Biochemist: The starting design is a 66-residue minibinder against inorganic pyrophosphatase from Geobacillus stearothermophilus.

Target: AFENKIVEAFIEIPTGSQNKYEFDKERGIFKLDRVLYSPMFYPAEYGYLQNTLALDGDPLDILVITTNPTFPGCVIDTRVIGYLNMVDSGEEDAKLIGVPVEDPRFDEVRSIEDLPQHKLKEIAHFFERYKDLQGKRTEIGTWEGPEAAAKLIDECIARYNEQK

Starting design: QPPKLSPEGIKEIIEYIATIERAYRKLTAPVTPEVERTSRYRRKDRRLRRLLRYYRRKLRRALAAQ

Co-folded model of the target and the binder:
């Protein structure tokens, strides 16, 4: 039987933030990259999986739906329930989505179908449009389920370990 | 001894290399000296170059095993 991946999500940007925080690993500090140019706010916790490597040279990104916002640098033990495909400047990009393992409000959430579907639309809409006033547009693809997400995670972990 | 890869496995490595090369061109095309000094640029540059070395070596070994 399939079991969802459990990962540690390193959060850079809390839900509701218009501030785009980025962790500077070499200096050990958070920097404000920018305030988003649009009056749009992150629809979920946003960060990445440490010790992963995608083909674009970045760690694998993750969104975490939480009861309350956290803070830059928070680590959340996360059950991964799927990912969103998108195309940014001709390059495929994937954003995982998950829920906290330790919050019983999400115990029944095991796949993207278990979330309110409007929430998925809000997330996709955010990433499609949030760079509009920067003159950039992202094409939104499909939502993929938890089995596909687990495979992607395993690939990115293996890549990180094999080439390090 | 490196394992033999199927034709599909070899094609996959070739596609990964192409994807990484596109990412590297995107990273380096707008570079200025100020951007080159940032930790973000330097880290991504190192990661992409390491990925290219890794997959090019893997491809070379897979072809030699034919």
């Amino acid at each position: 039987a399939f079991e969802n991946k459990i990962v540690e999500a390193f959060i850079e940007i809390p839900t509701g933030s218009q501030n785009k925080y980025e962790f500077d690993k070499e200096r050990g500090i958070f920097k404000l990259d920018r305030v988003l140019y649009s009056p749009m706010f992150y629809p979920a916790e946003y960060g990445y999986l440490q010790n992963t490597l995608a083909l674009d040279g970045d760690p694998l990104d993750i969104l975490v739906i939480t009861t309350n916002p956290t803070f830059p640098g928070c680590v959340i033990d996360t059950r991964v329930i799927g990912y969103l495909n998108m195309v940014d400047s001709g390059e495929e990009d994937a954003k995982l989505i998950g829920v906290p393992v330790e919050d019983p409000r999400f115990d029944e959430v095991r796949s993207i179908e278990d979330l309110p579907q409007h929430k998925l639309k809000e997330i996709a809409h955010f990433f499609e449009r949030y760079k509009d006033l920067q003159g950039k547009r992202t094409e939104i693809g499909t939502w993929e389920g938890p089995e596909a997400a687990a495979k992607l995670i395993d690939e990115c972990i293996a890549r990180y370990n094999e080439q390090k | 001894q490196p394992p033999k890869l199927s034709p599909e496995g070899i094609k996959e490595i070739i596609e990964y290399i192409a994807t990484i090369e596109r990412a590297y061109r995107k990273l380096t095309a707008p570079v200025t000296p100020e951007v080159e000094r940032t930790s973000r640029y330097r880290r991504k540059d190192r990661r992409l170059r390491r990925l290219l070395r890794y997959y090019r070596r893997k491809l070379r070994r897979a072809l030699a095993a034919q």

How does it sit?

Structural biologist: Its first helix lies against target L55, D56, S89 and E91. Its third runs from target E22, D24 and E26, past the loop around G57, to the helix bearing R159, E162 and Q163. All structures and outcomes here are computed from models of the interface, not measured.

Biochemist: In the binder's third helix, R47 hydrogen-bonds to the backbone of target G57, and R50 rests against target Q163. Is the R47I+R50T mutant predicted to bind more tightly or more loosely than the start?

Structural biologist: Neither; it is predicted to bind about as well, so the start stays. The isoleucine meets target L53, the threonine only grazes target Q163, and binder R22 gains a salt bridge to target E92. Gains and losses may cancel.

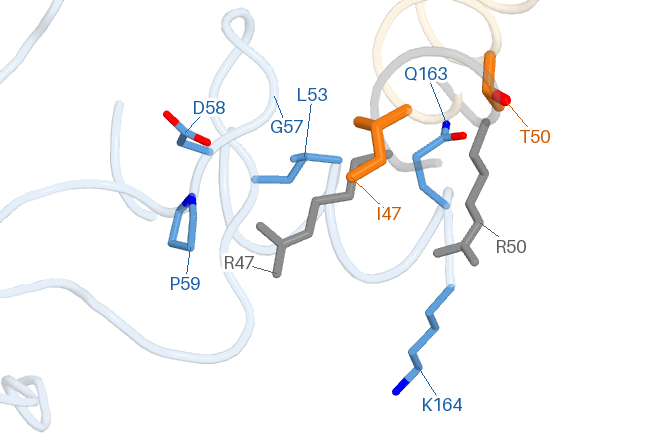
R47I+R50T near target L53, G57 and Q163, with old side chains gray, new ones orange and target residues blue. Only one of the repeated predictions is pictured each time, with dashes for its possible hydrogen bonds; only those that persist from model to model count as bonds in the text.

Biochemist: Binder A23 touches target D56, S39 hydrogen-bonds to target D24, and R42 pairs with target E26. Does A23Y+S39N+R42Y make the association less stable?

Structural biologist: No, predicted stability is about the same, and the edits are dropped. Binder Y23 spreads over target L55, D56 and E91 and bonds to the backbone of E92, while binder N39 and Y42 make no lasting contact. The first helix may gain what the third loses.

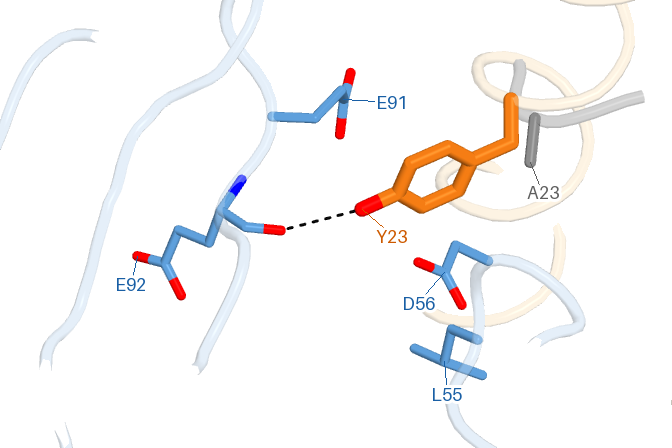
A23Y beside target L55, D56, E91 and E92.

Biochemist: Y16, in the binder's first helix, leans on target L55. Suppose Y16L were present. Would this be a poorer binder?

Structural biologist: Yes, a poorer one in the prediction. Leucine still reaches target L55, but binder R47 and Y55 lose their hydrogen bonds to the target. The cost may come from a shift in how the third helix sits.

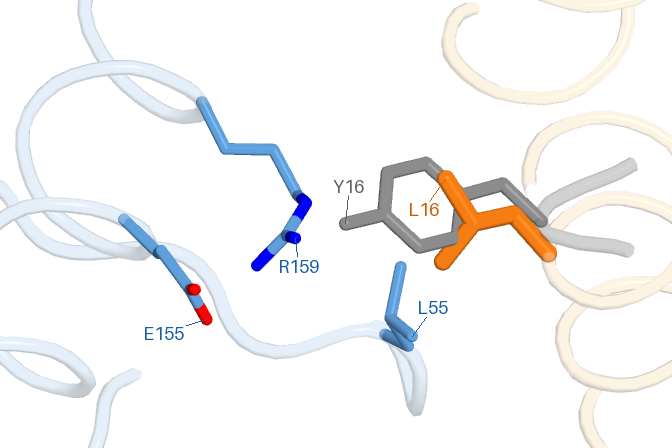
Y16L with target L55, E155 and R159.

Biochemist: Binder R40 and K44 form salt bridges with target E22 and D58, respectively, and binder Y55 hydrogen-bonds to target R159. Does R40A+K44R+Y55L bind more tightly or more loosely than the best design so far?

Structural biologist: Far more loosely, the prediction says. The mutant cannot be placed reliably, so its contacts are unknown. Alanine cannot form a salt bridge, nor leucine a side-chain hydrogen bond, but no single edit can be blamed.

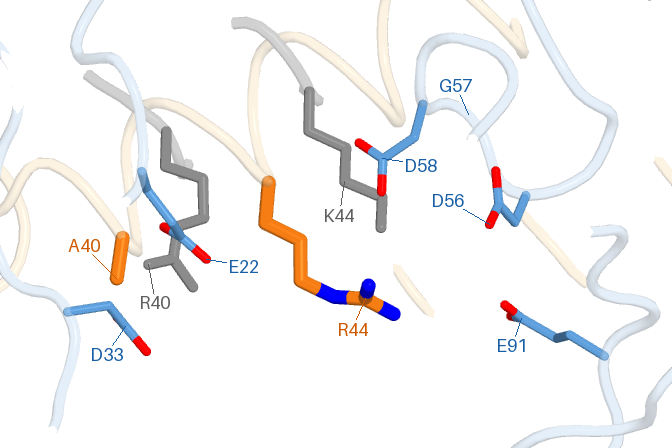
K44R and R40A near target E22, D33, D56 and D58.

Biochemist: Binder K26 touches target S89, while binder S39 and R47 bond to target D24 and G57. Does K26Q+S39K+R47W make the association less stable?

Structural biologist: Yes, it is predicted to be far less stable, with no trustworthy arrangement of the two proteins. Lysine and tryptophan might crowd the target where the old residues fit, though there are no dependable contacts to confirm that.

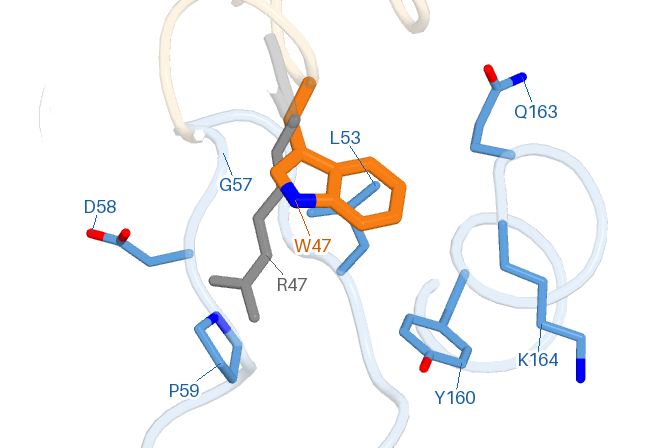
R47W with target L53, G57, D58 and Y160.

Biochemist: Suppose S39N+K44H were present, replacing the serine bonded to target D24 and the lysine paired with target D58. Would the binder be poorer?

Structural biologist: Yes, it is expected to be far poorer, and its placement is again uncertain. S39N is tolerated in an earlier combination, so suspicion falls on K44H. Histidine is shorter and mostly uncharged, probably a poor substitute opposite an aspartate.

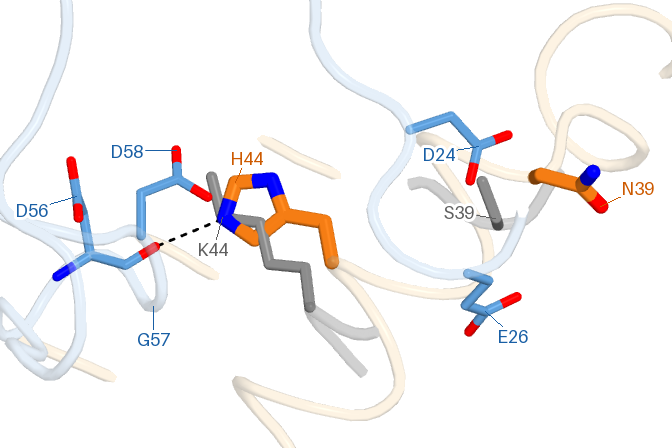
K44H and S39N near target D24, E26 and D58.

Biochemist: Binder R42 makes a salt bridge with E26, in a target loop. Does the R42K mutant hold on more tightly or more loosely?

Structural biologist: More loosely, as modelled. Lysine keeps the charge but makes no persistent contact, and binder S39 loses its bond to target D24. Arginine's reach may help, although the tolerated combination containing R42Y suggests that the bridge is not indispensable.

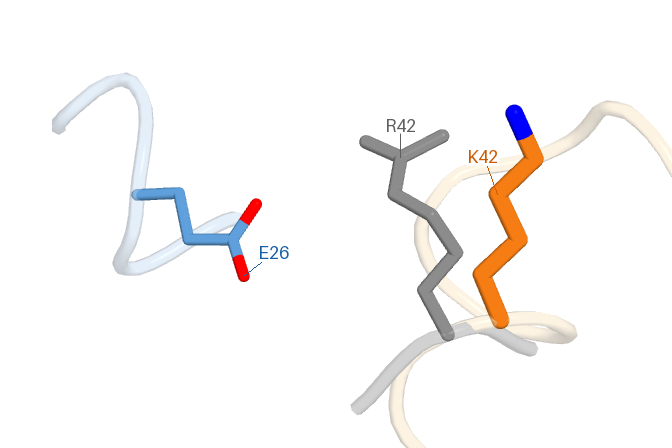
R42K beside target E26.

Biochemist: K11, in the binder's first helix, has no regular partner, and R43, in its third, just brushes target F23 and K25. Does K11R+R43E destabilize the association?

Structural biologist: No, the predicted association becomes more stable, and this is now the best design so far. Binder R11 stays unengaged. The glutamate bonds to the backbone of target E26, despite lying near the negative charges of target D24 and E26. Removing a positive charge near target K25 may help, but neither edit is isolated.

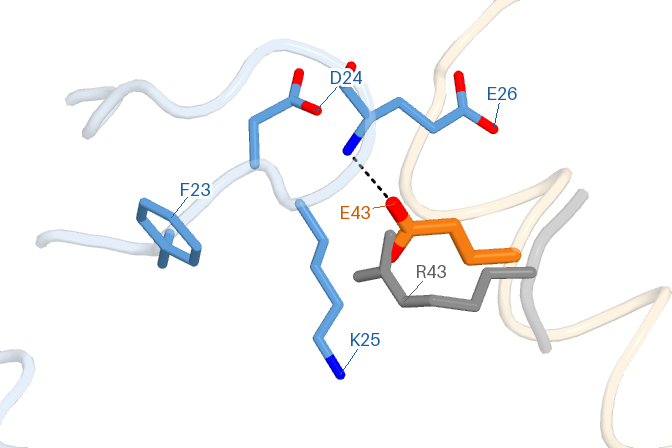
R43E with target F23, D24, K25 and E26.

Biochemist: In that design, binder Y16 touches target L55 and bonds to target E155. Binder E36, in the second helix, has no stable contact, and binder R47 engages target G57 and D58. Suppose Y16D+E36R+R47T were added. Would the binder be poorer?

Structural biologist: No, a better one by prediction, so all three carry forward. The aspartate still touches target L55, the new arginine remains free, and the threonine settles against target L53 and G57. Binder R50 gains a hydrogen bond to target Q163. A compact residue may suit that target loop, though the credit belongs to the set.

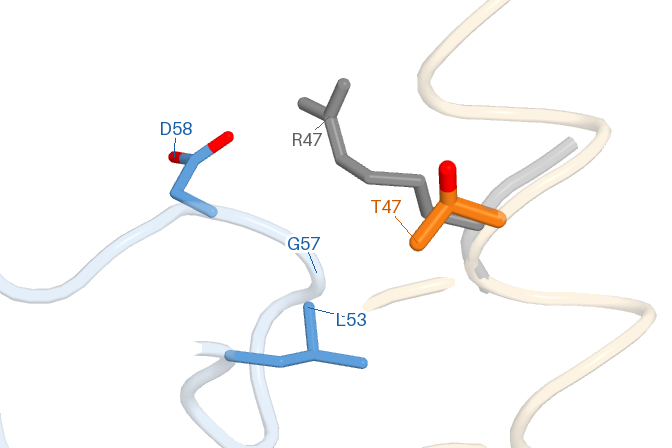
R47T beside target L53, G57 and D58.

Biochemist: Binder S39 still bonds to target D24 and touches target E26. Does S39I make binding tighter or looser than in the best design so far?

Structural biologist: Looser, according to the prediction. Isoleucine lies against target E26 and R27 but has no hydroxyl to offer, and binder R42 loses its bridge to target E26. A branched, oily side chain probably disturbs this polar patch.

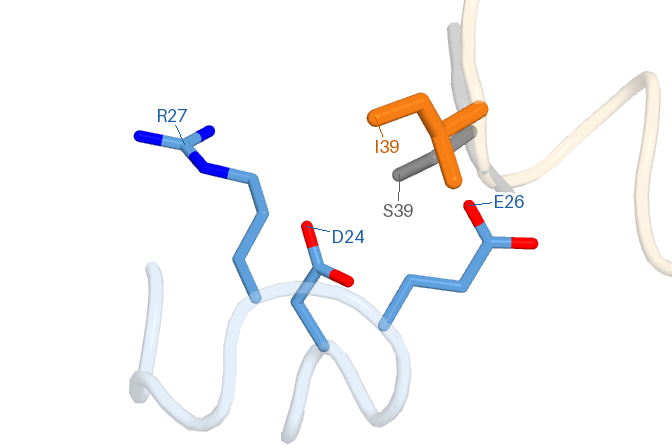
S39I with target D24, E26 and R27.

Biochemist: Binder K26 skims target D88 and S89, while binder Y54 lies over target E162 and Q163, bonding to the former. Does K26E+Y54Q make the complex less stable?

Structural biologist: Yes, computed stability falls. The new glutamate hydrogen-bonds to target S89 and the glutamine to target E162 and Q163, but binder R22 loses its bridge to target E91. Added negative charge near an acidic patch, or loss of the ring's broad surface, could outweigh those bonds.

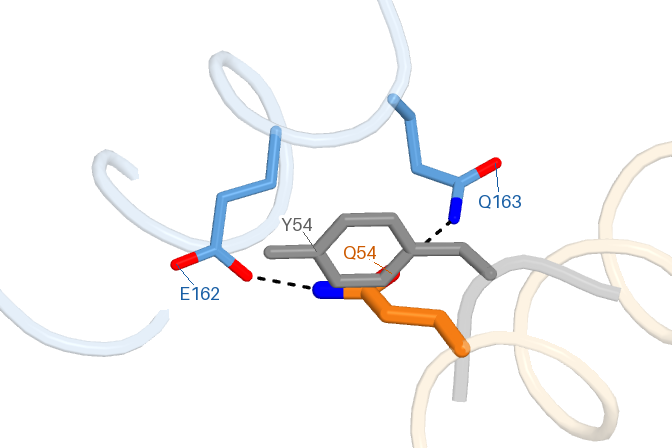
Y54Q beside target E162 and Q163.

Biochemist: Binder E43 now hardly reaches target K25, K44 pairs with target D58, and Y55 rests on and bonds to target R159. Supposing E43R+K44R+Y55L were present, would the binder be poorer?

Structural biologist: Yes, far poorer in the model. Binder R43 sits near the like charge of target K25, and the leucine loses hold of target R159. Binder R44 bridges target D58 and E91, while binder R22 loses that E91 partner. The longer arginine may be competing with an existing pair.

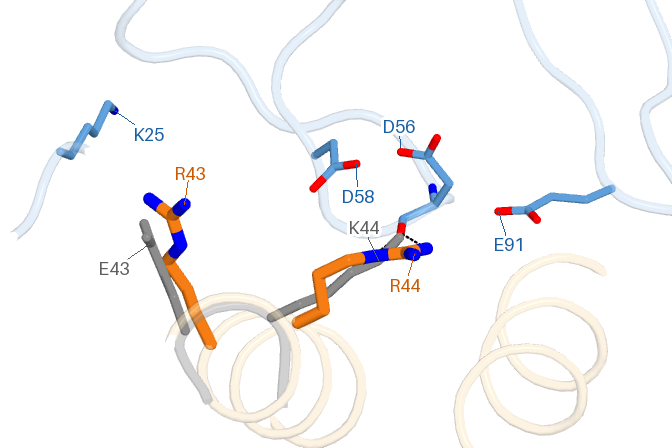
K44R and E43R near target K25, D56, D58 and E91.

Biochemist: D16L+E43R+K44R changes the same neighbors of target K25 and D58, plus the aspartate touching target L55. Does it bind more tightly or more loosely?

Structural biologist: Predicted binding is far looser. The leucine keeps the contact with target L55, and both arginines pair with target D58. Again binder R44 takes up target E91 as binder R22 lets go. Binder Y55 is intact here, so the shared arginine edits look suspect, despite their new salt bridges.

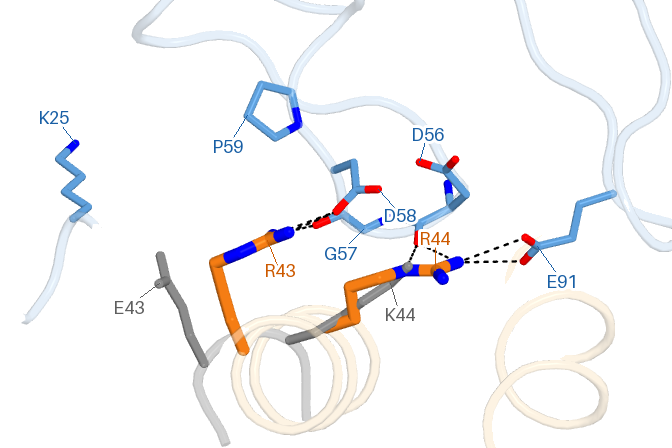
K44R and E43R with target G57, D58 and E91.

Biochemist: Binder R42 pairs with target E26, L51 nestles among target L53, L55, R159 and Q163, and binder Y54 bonds to target E162. Does R42S+L51M+Y54L make the association less stable?

Structural biologist: No, modelled stability is about the same, and the edits are not kept. Serine scarcely reaches target E26, methionine contacts target L53 and L55, and leucine covers target E162 and Q163. Nonpolar contact may be enough at binder position 54, but the contacts don't explain why the losses cost so little.

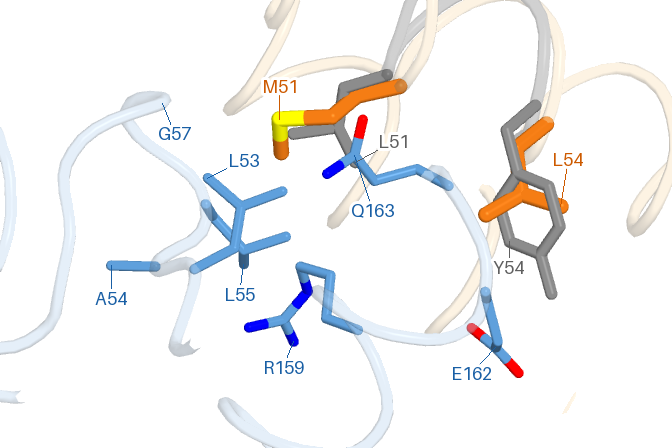
L51M and Y54L near target L53, L55, E162 and Q163.

Biochemist: Binder R22, K44 and Y55 engage target E91, D58 and R159, respectively. Suppose R22Q+K44R+Y55L were present. Would this mutant be a poorer binder?

Structural biologist: Yes, a much poorer one is predicted. Glutamine bonds to the backbone of target G90 in place of the salt bridge, arginine holds target D58 and the D56 backbone, and leucine finds no lasting partner. Binder L51 also leaves target L53 and L55. Several anchors seem to weaken together, so the blame cannot be divided.

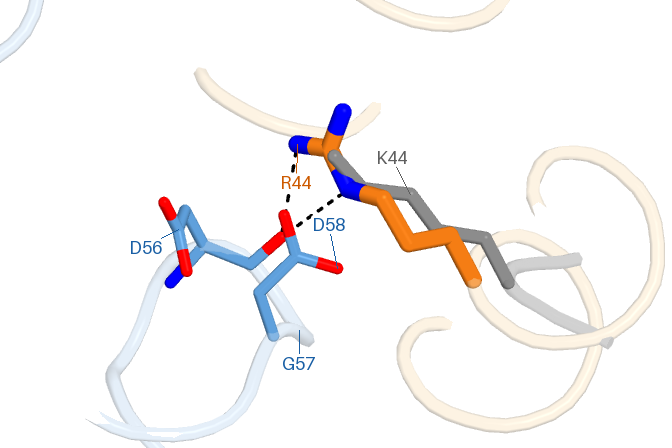
K44R beside target D56, G57 and D58.

Biochemist: V31 lies in a binder loop, with no consistent target contact. Does V31A tighten or loosen binding?

Structural biologist: It tightens predicted binding slightly, giving a new best design so far. Alanine doesn't engage the target either, so the contacts offer no explanation.

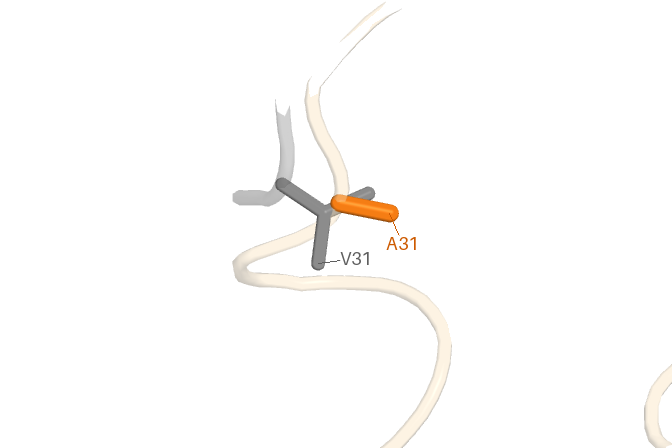
V31A, with no target residue close enough to draw.

Biochemist: In this design, binder E43 forms a salt bridge with target K25. Does E43Q make the association less stable?

Structural biologist: No, stability is expected to be about the same, so glutamate stays. Glutamine rests against target E26, while binder S39 and R50 lose hydrogen bonds to the target. This suggests that negative charge is not essential at binder position 43, and that being rid of arginine may matter more.

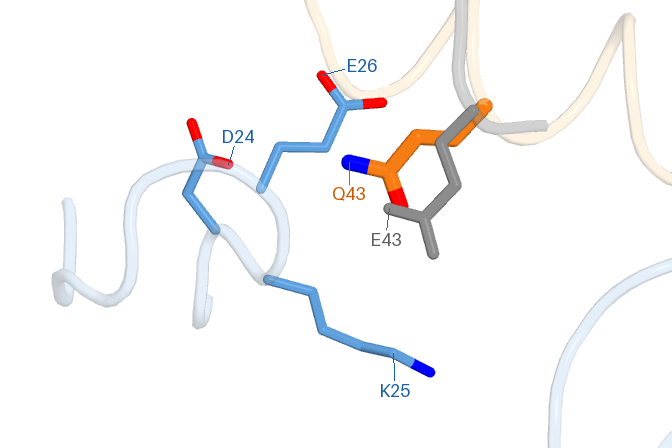
E43Q with target D24, K25 and E26.

Biochemist: Which design is best overall?

Structural biologist: The one carrying K11R+Y16D+V31A+E36R+R43E+R47T. It is predicted to bind far better than the start, and its interface is modelled with confidence.

Final design: QPPKLSPEGIREIIEDIATIERAYRKLTAPATPEVRRTSRYREKDRTLRRLLRYYRRKLRRALAAQ

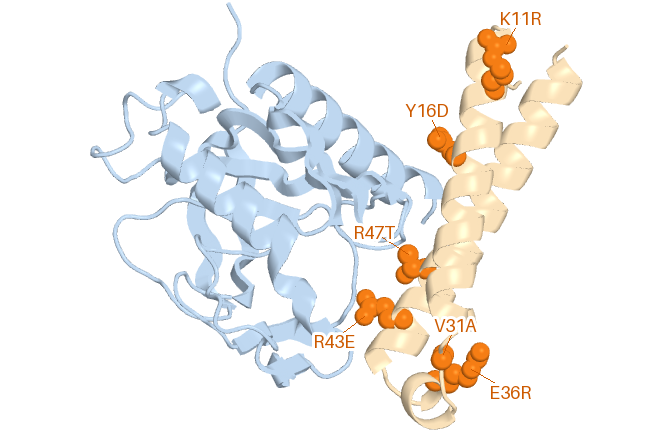
The final complex, with the target pale blue, the binder pale orange and side chains that differ from the start as orange spheres.

Biochemist: What does this target want from a binder?

Structural biologist: The predictions favor a snug center flanked by charge pairs. Binder D16, T19, I20, A23, T47, L48 and L51 cover the target loop from L53 to G57, mostly with compact or aliphatic side chains. Around them, binder arginines 22, 40 and 42 meet target E91, E22 and E26, and lysine 44 meets target D58. Small, polar S39 on the binder suits target D24, while binder R50, Y54 and Y55 lie on the target helix and hydrogen-bond to its Q163, E162 and R159. Glutamate or glutamine serves at binder position 43.

They disfavor leucine at binder position 16, isoleucine at 39 and lysine at 42. Every mutant that replaces K44 or Y55, or restores R43, fares far worse, though those edits appear only in combinations. Even on this acidic surface, the predictions favor well-placed positive charges over simply adding more.